Student: What is the target, and where does the binder sit?

Tutor: It is bacterial phosphopantetheine adenylyltransferase, an enzyme of coenzyme A biosynthesis. The site is an exposed strand and its neighboring helices.

Student: Here are the sequences.

Target: MNAIYPGSFDPITNGHLDIARRALSLFDGLTVLIAKNPRKAGLFTIEERTALILGAFDHDPRVKVDSFEGLLVDYARSANANLVIRGLRAVADFEYEFQMANMNRHLYPSMETAFLMTGADFYVSSSLVREVSALGGNIDDLVPPGVAAALREKVAKRSG

Starting 79-residue minibinder: MVIITVKNKNFNVTLIGKKKEDVPMILAMILKILSMQPEKIKKAGNPLVKKIKELSKKEPTEKELKELNQELKDFLEKQ

Here is the predicted structure of the unmutated complex.
């Protein structure tokens, strides 16, 4: 059984990596699925995010990277994917996530959602990583090494 | 590893925790799901809610969590 793990991954963090590795311990393969937001430019392009994700997994053949725009269920249906992985950081996020899981099942009845609790050691969002990095803070222990290098490069280009 | 599936005709979600430290959050999420149910189901579920709250006050064993998972399944399938 192959699972899909949707998110912005702008960039992938150690929290994402923890969730993805736990999913790989439970399932045969994983598609890390980049959700495109046409209204908002990300820090990294889709191509950059793809390379950072693949590198973070050392190109593990069980890990695929793809991207989508629009409804998750339309992607899932076209890919014959019935299992969605979501990370959860807090109970406050859960009500929205549960409502979305219910809507997705209404639209695609074969879809199931597994919520994996984010460990306390990995509880940092991509947006916080981007913000702290932009202010010159050290985020090296929050992201994969390749991501840390890429973030430093983005910050250097802006200030330079 | 802690795995609890919460499902009925309207929803099917699985809550997965890495360690015992995730259990309080998982139990809180189960309570949240139960609180979002129609009033008839909420009233029928009051004994289960009380049990989950008692488990939240301690460090439940793996056996207790497996029993909760089965009780939750049985309850929701009857609704």
């Amino acid at each position: 059984m192959n699972a899909i793990y949707p998110g912005s991954f702008d960039p992938i963090t150690n929290g994402h990596l923890d969730i993805a590795r736990r999913a790989l311990s439970l399932f045969d393969g994983l598609t890390v699925l980049i959700a495109k937001n046409p209204r908002k430019a990300g820090l990294f392009t889709i191509e950059e995010r793809t390379a950072l994700i693949l590198g973070a997994f050392d190109h593990d053949p069980r890990v695929k990277v793809d991207s989508f725009e629009g409804l998750l269920v339309d992607y899932a249906r076209s890919a014959n994917a019935n299992l969605v992985i979501r990370g959860l950081r807090a109970v406050a996020d859960f009500e929205y996530e549960f409502q979305m899981a219910n809507m997705n099942r209404h639209l695609y009845p074969s879809m199931e959602t597994a919520f994996l609790m984010t460990g306390a050691d990995f509880y940092v969002s991509s947006s916080l990583v981007r913000e702290v990095s932009a202010l010159g803070g050290n985020i090296d222990d929050l992201v994969p090494p390749g991501v840390a290098a890429a973030l430093r490069e983005k910050v250097a280009k802006r200030s330079g | 590893m802690v795995i609890i599936t919460v499902k009925n005709k309207n929803f099917n979600v699985t809550l997965i925790g890495k360690k015992k430290e995730d259990v309080p959050m998982i139990l809180a999420m189960i309570l949240k799901i139960l609180s979002m149910q129609p009033e008839k189901i909420k009233k029928a579920g009051n004994p289960l809610v009380k049990k989950i709250k008692e488990l939240s006050k301690k460090e439940p064993t793996e056996k207790e969590l497996k029993e909760l998972n089965q009780e939750l399944k049985d309850f929701l399938e009857k609704q």

How do they meet?

Tutor: The binder's second strand pairs with the target's strand from T113 to M117, and its first helix lies against the target's F94, E95 and F98. All structures and outcomes here are computed, and none has been tested experimentally. Each design is compared with the parent sequence, the best one so far.

Student: What does I to L at position 33 do?

Tutor: The binder's I33, in the first helix, packs against the target's F94 and F98. Predicted affinity is lower with leucine. It touches the same rings, so the contacts don't explain the drop, though isoleucine's branching may fit better.

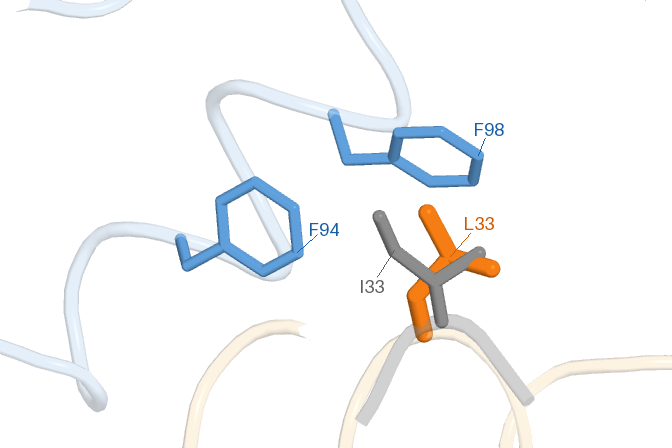
I to L at position 33 beside the target's F94 and F98, with the old side chain gray, the new one orange and target residues blue. In every panel, a dashed line is a polar contact in that particular model; only those that persist from model to model count as bonds in the text.

Student: And M to D at position 29?

Tutor: In the same helix, M29 rests on the target's L88, V91, F94 and M117. This design is expected to be a far weaker binder. It has no reliable pose, probably because burying a charge in that nonpolar patch is costly.

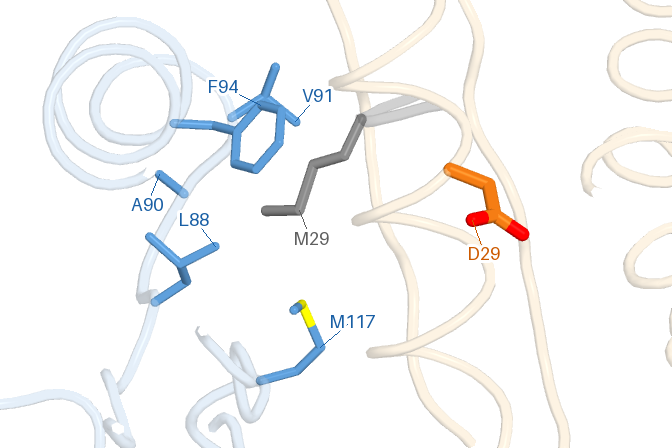
M to D at position 29, overlaid on the parent's pose near the target's L88, V91, F94 and M117.

Student: What about G to N at position 17?

Tutor: G17, in the pairing strand, only grazes the target's R22 and M117. The substitution is predicted to be strongly deleterious, and the binder cannot be placed with confidence. There may be no room for a side chain here.

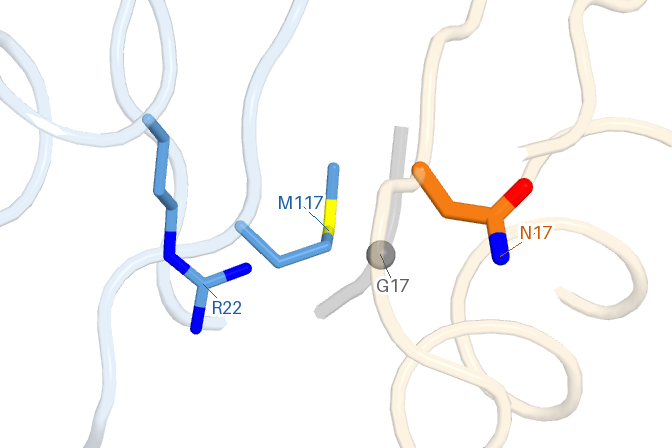
G to N at position 17, with the target's R22 and M117.

Student: How does K to G at position 32 fare?

Tutor: K32, in the first helix, packs on the target's F94 and E95 and forms a salt bridge with E95. Predicted affinity is lower, and the pose is uncertain. Glycine gives up the packing and charge pairing, and may also loosen the helix.

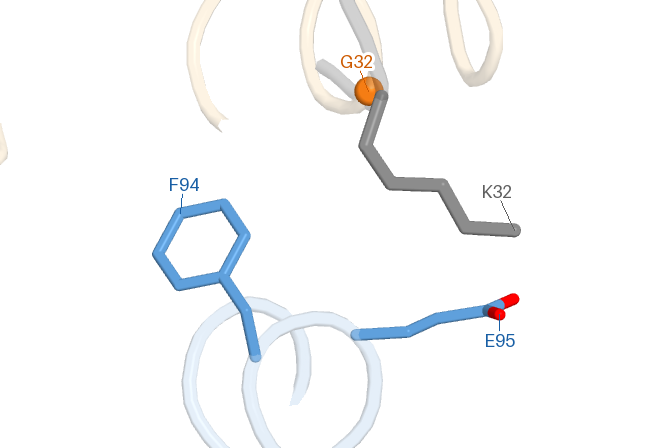
K to G at position 32, with the target's F94 and E95.

Student: What happens with N to Q at position 69?

Tutor: N69 sits in the third helix, with no steady target contact. The change is predicted to be beneficial, so this becomes the parent sequence. Glutamine makes no lasting contact either, and the interface offers no explanation, though glutamine generally suits helices better.

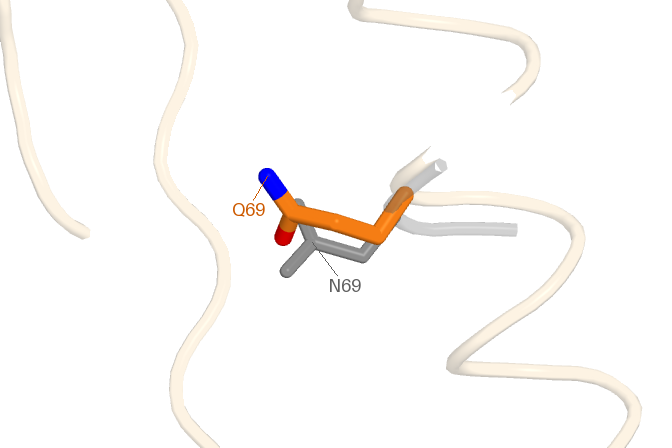
N to Q at position 69, with no target residue close enough to draw.

Student: And L to Y at position 15?

Tutor: From the pairing strand, L15 packs against the target's F94 and F115. Tyrosine is expected to make a much weaker binder, with no dependable pose. Its larger ring and polar hydroxyl probably fit this nonpolar space poorly.

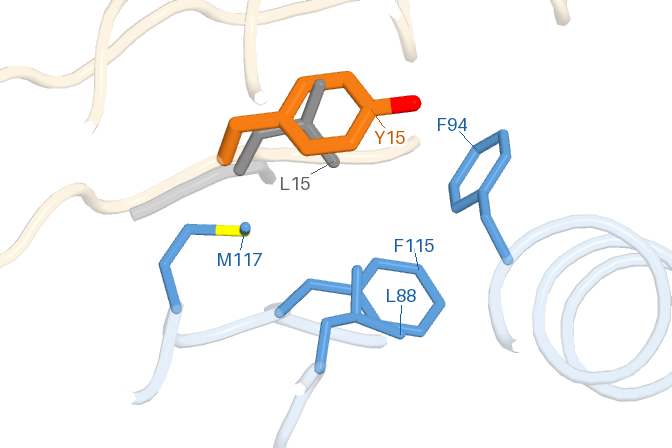
L to Y at position 15, with the target's L88, F94, F115 and M117.

Student: What of F to R at position 11?

Tutor: F11, in the same strand, lies against the target's F98. Predicted affinity is far lower, and no convincing pose emerges. Losing the ring-to-ring contact is a likely cause.

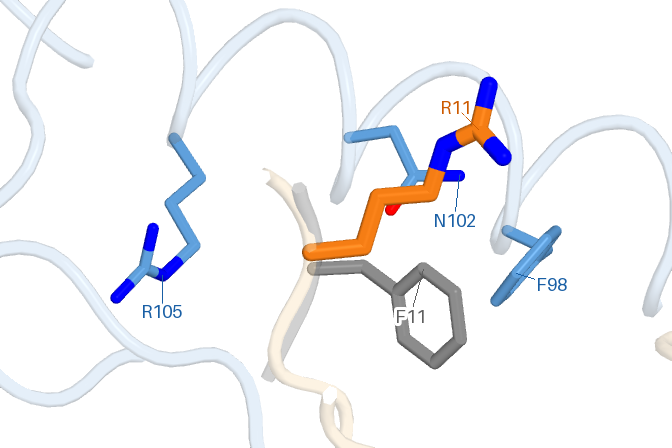
F to R at position 11, with the target's F98, N102 and R105.

Student: What does K to F at position 18 do?

Tutor: The binder's K18, in the loop after that strand, forms salt bridges with the target's D18 and D121 and leans on its R22. Predicted affinity is higher, and the parent sequence now carries F18 along with Q69. The ring packs on the target's R22, L26 and L116. Covering that nonpolar surface seems worth more than the exposed salt bridges.

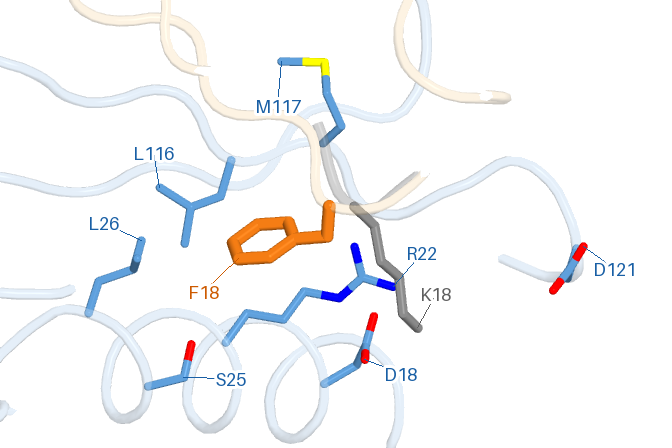
K to F at position 18, with the target's D18, R22, L26, L116 and D121.

Student: And F to Y at position 18?

Tutor: That alters the ring lying on the target's R22, L26 and L116. It is predicted to be deleterious, so F18 stays. Tyrosine keeps the packing and adds a hydrogen bond to the backbone of the target's R22, which perhaps fails to repay the cost of taking the hydroxyl out of water.

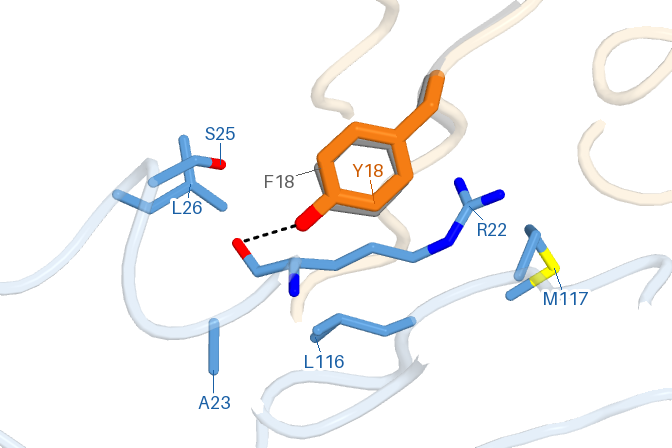
F to Y at position 18, with the target's R22, L26 and L116.

Student: How about Q to R at position 37?

Tutor: Q37, in the loop after the first helix, just brushes the target's F98. The design is expected to be a weaker binder. Arginine finds no steady partner, and so small a contact change leaves the reason unclear.

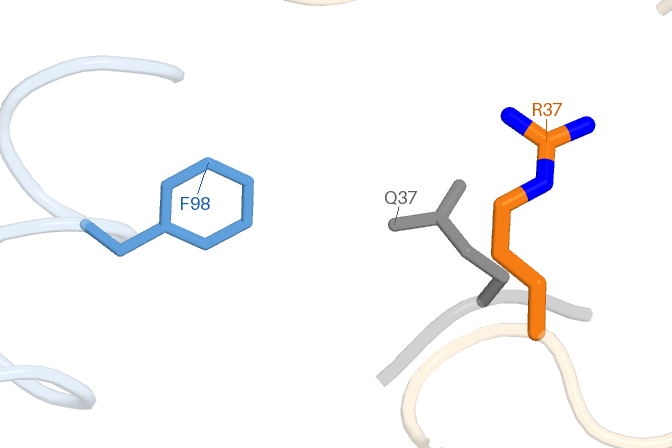
Q to R at position 37, with the target's F98.

Student: What comes of D to N at position 22?

Tutor: The binder's D22, early in the first helix, packs on the target's M117. The substitution is predicted to be neutral, and the parent sequence stands. Asparagine keeps that contact and hydrogen-bonds to the backbone of the target's T118, suggesting that the charge is dispensable.

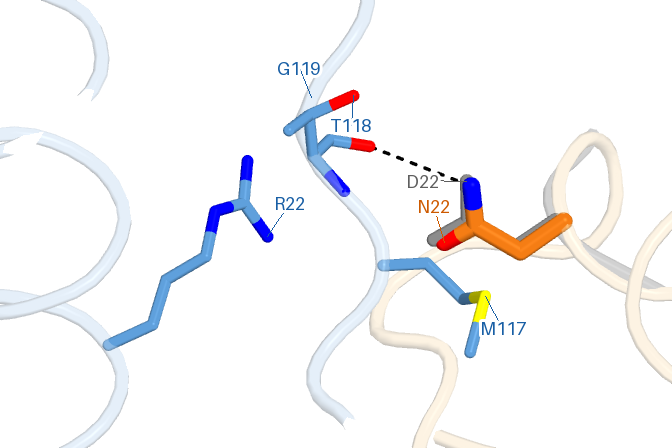
D to N at position 22, with the target's R22, M117 and T118.

Student: And I to A at position 16?

Tutor: I16 packs on the target's L26 and L116, while its backbone hydrogen-bonds to the target's F115 and M117. Predicted affinity is much lower. Alanine loses the packing and the bond to M117, so the larger side chain probably helps hold the strands together.

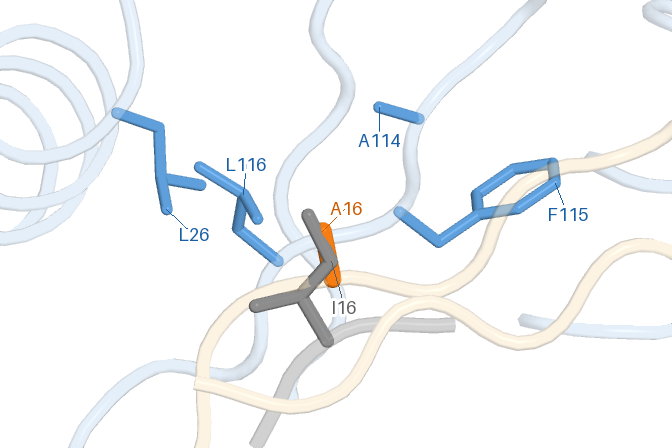
I to A at position 16, with the target's L26, F115 and L116.

Student: What about M to V at position 29?

Tutor: In the current parent sequence, M29 touches the target's L88, F94 and M117. Valine is expected to give a stronger binder, and it is carried forward. It touches only F94, while the binder's D22 gains a salt bridge with the target's R22 and the binder's M25 reaches the target's R89. The contacts don't clearly explain the gain, but a compact nonpolar residue may let the helix settle better.

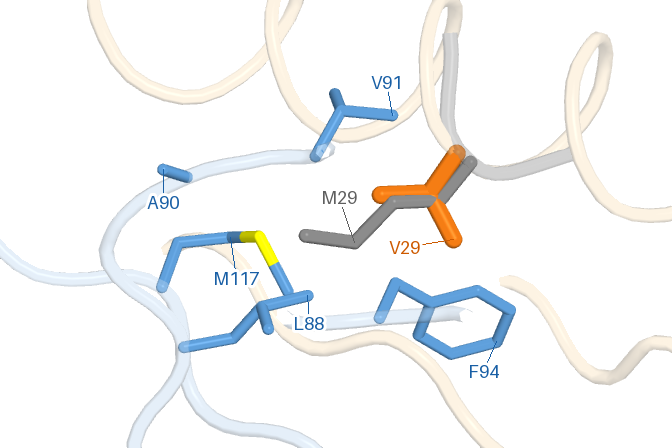
M to V at position 29, with the target's L88, F94 and M117.

Student: How does F to M at position 11 fare?

Tutor: This replaces the ring resting on the target's F98. It is predicted to be highly deleterious, with no trustworthy pose. Since arginine fares similarly, the position seems to need an aromatic ring's shape as well as nonpolar character.

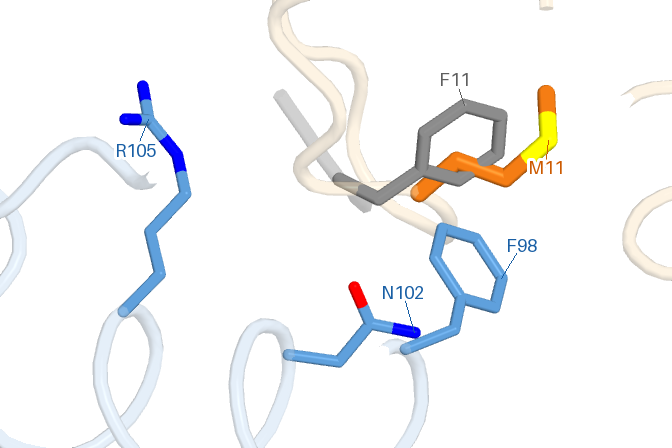
F to M at position 11, overlaid on the parent's pose near the target's F98, N102 and R105.

Student: And D to Q at position 22?

Tutor: The binder's D22 now pairs with the target's R22 and packs on its M117. Predicted affinity is essentially unchanged, so aspartate stays. Glutamine keeps the packing and trades the salt bridge for a hydrogen bond to the M117 backbone. Several polar residues apparently serve equally well.

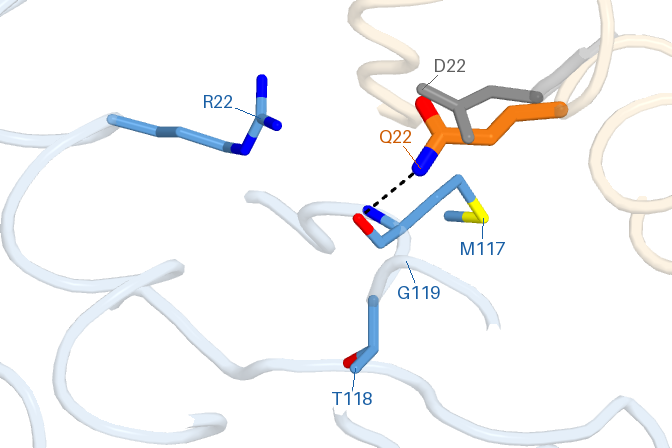
D to Q at position 22, with the target's R22 and M117.

Student: What does E to A at position 54 do?

Tutor: E54, in the second helix, has no lasting contact with the target. The change is predicted to be neutral and is not kept. Alanine makes no steady contact either, which probably explains the indifference.

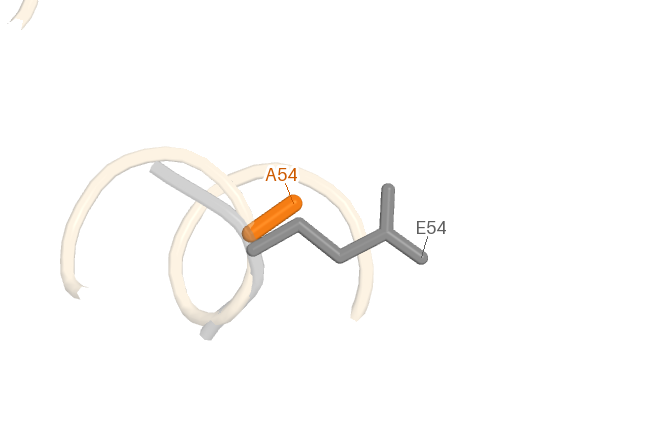
E to A at position 54, with no target residue within drawing range.

Student: What about M to Y at position 25?

Tutor: From the first helix, M25 spreads over the target's R89, A90, V91 and M117. Predicted affinity is lower. Tyrosine leaves all of these and touches the target's G119, suggesting that a rigid ring cannot follow the surface as methionine does.

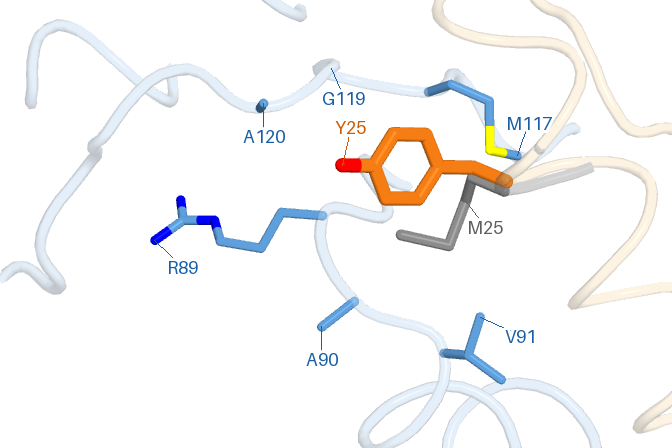
M to Y at position 25, with the target's R89, A90, V91, M117 and G119.

Student: And L to K at position 15?

Tutor: L15 now packs on the target's F115 and M117. The design is expected to be a far weaker binder, and its placement is unreliable. As with tyrosine, a polar group probably lands where a nonpolar side chain fits best.

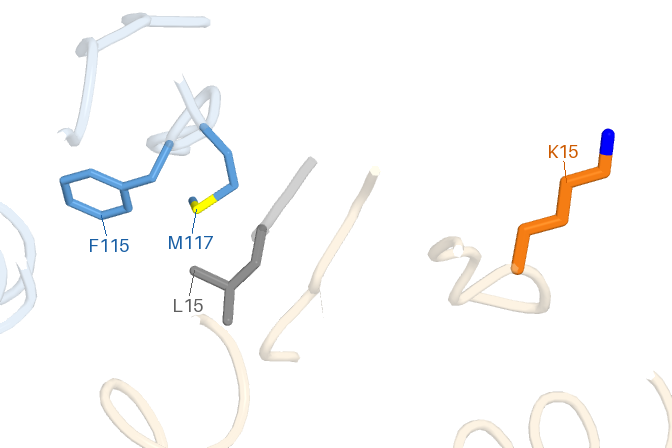
L to K at position 15, overlaid on the parent's pose near the target's F115 and M117.

Student: What happens with I to M at position 33?

Tutor: I33 still lies against the target's F94 and F98. Methionine is predicted to be deleterious, although it keeps both contacts and the binder's K32 and M36 gain packing on F94. As with leucine, the contacts give no reason, and isoleucine's shape may be what matters.

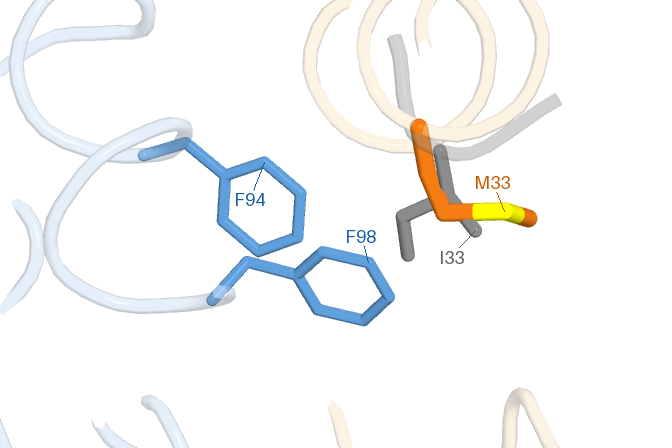
I to M at position 33, with the target's F94 and F98.

Student: Which design is best overall?

Tutor: The one combining K to F at position 18, M to V at position 29 and N to Q at position 69. Its modelled interface is confident, and its predicted affinity is far higher than the starting design's.

Its sequence is: MVIITVKNKNFNVTLIGFKKEDVPMILAVILKILSMQPEKIKKAGNPLVKKIKELSKKEPTEKELKELQQELKDFLEKQ

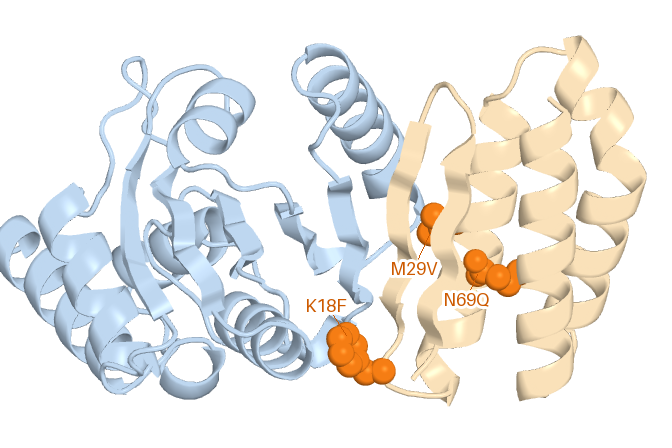
The whole final complex, with the target pale blue, the binder pale orange and the side chains that differ from the start as orange spheres.

Student: So what does this target want from a binder?

Tutor: The predictions favor a paired strand surrounded by well-fitted nonpolar side chains. Along that strand, they favor aromatic F11 against the target's F98, L15 against its F115 and M117, I16 against its L26 and L116, and glycine at position 17. Just beyond, phenylalanine suits position 18 better than lysine or tyrosine.

In the binder's first helix, they favor flexible M25, compact V29, branched I33, and K32 paired with the target's E95. Binder position 22 accepts several polar residues, and glutamine is preferred at position 69 for unclear reasons.

They argue against polar or charged groups at positions 15 and 29, removing the ring at 11, shrinking 16 or 32, enlarging 17, tyrosine at 25 and arginine at 37.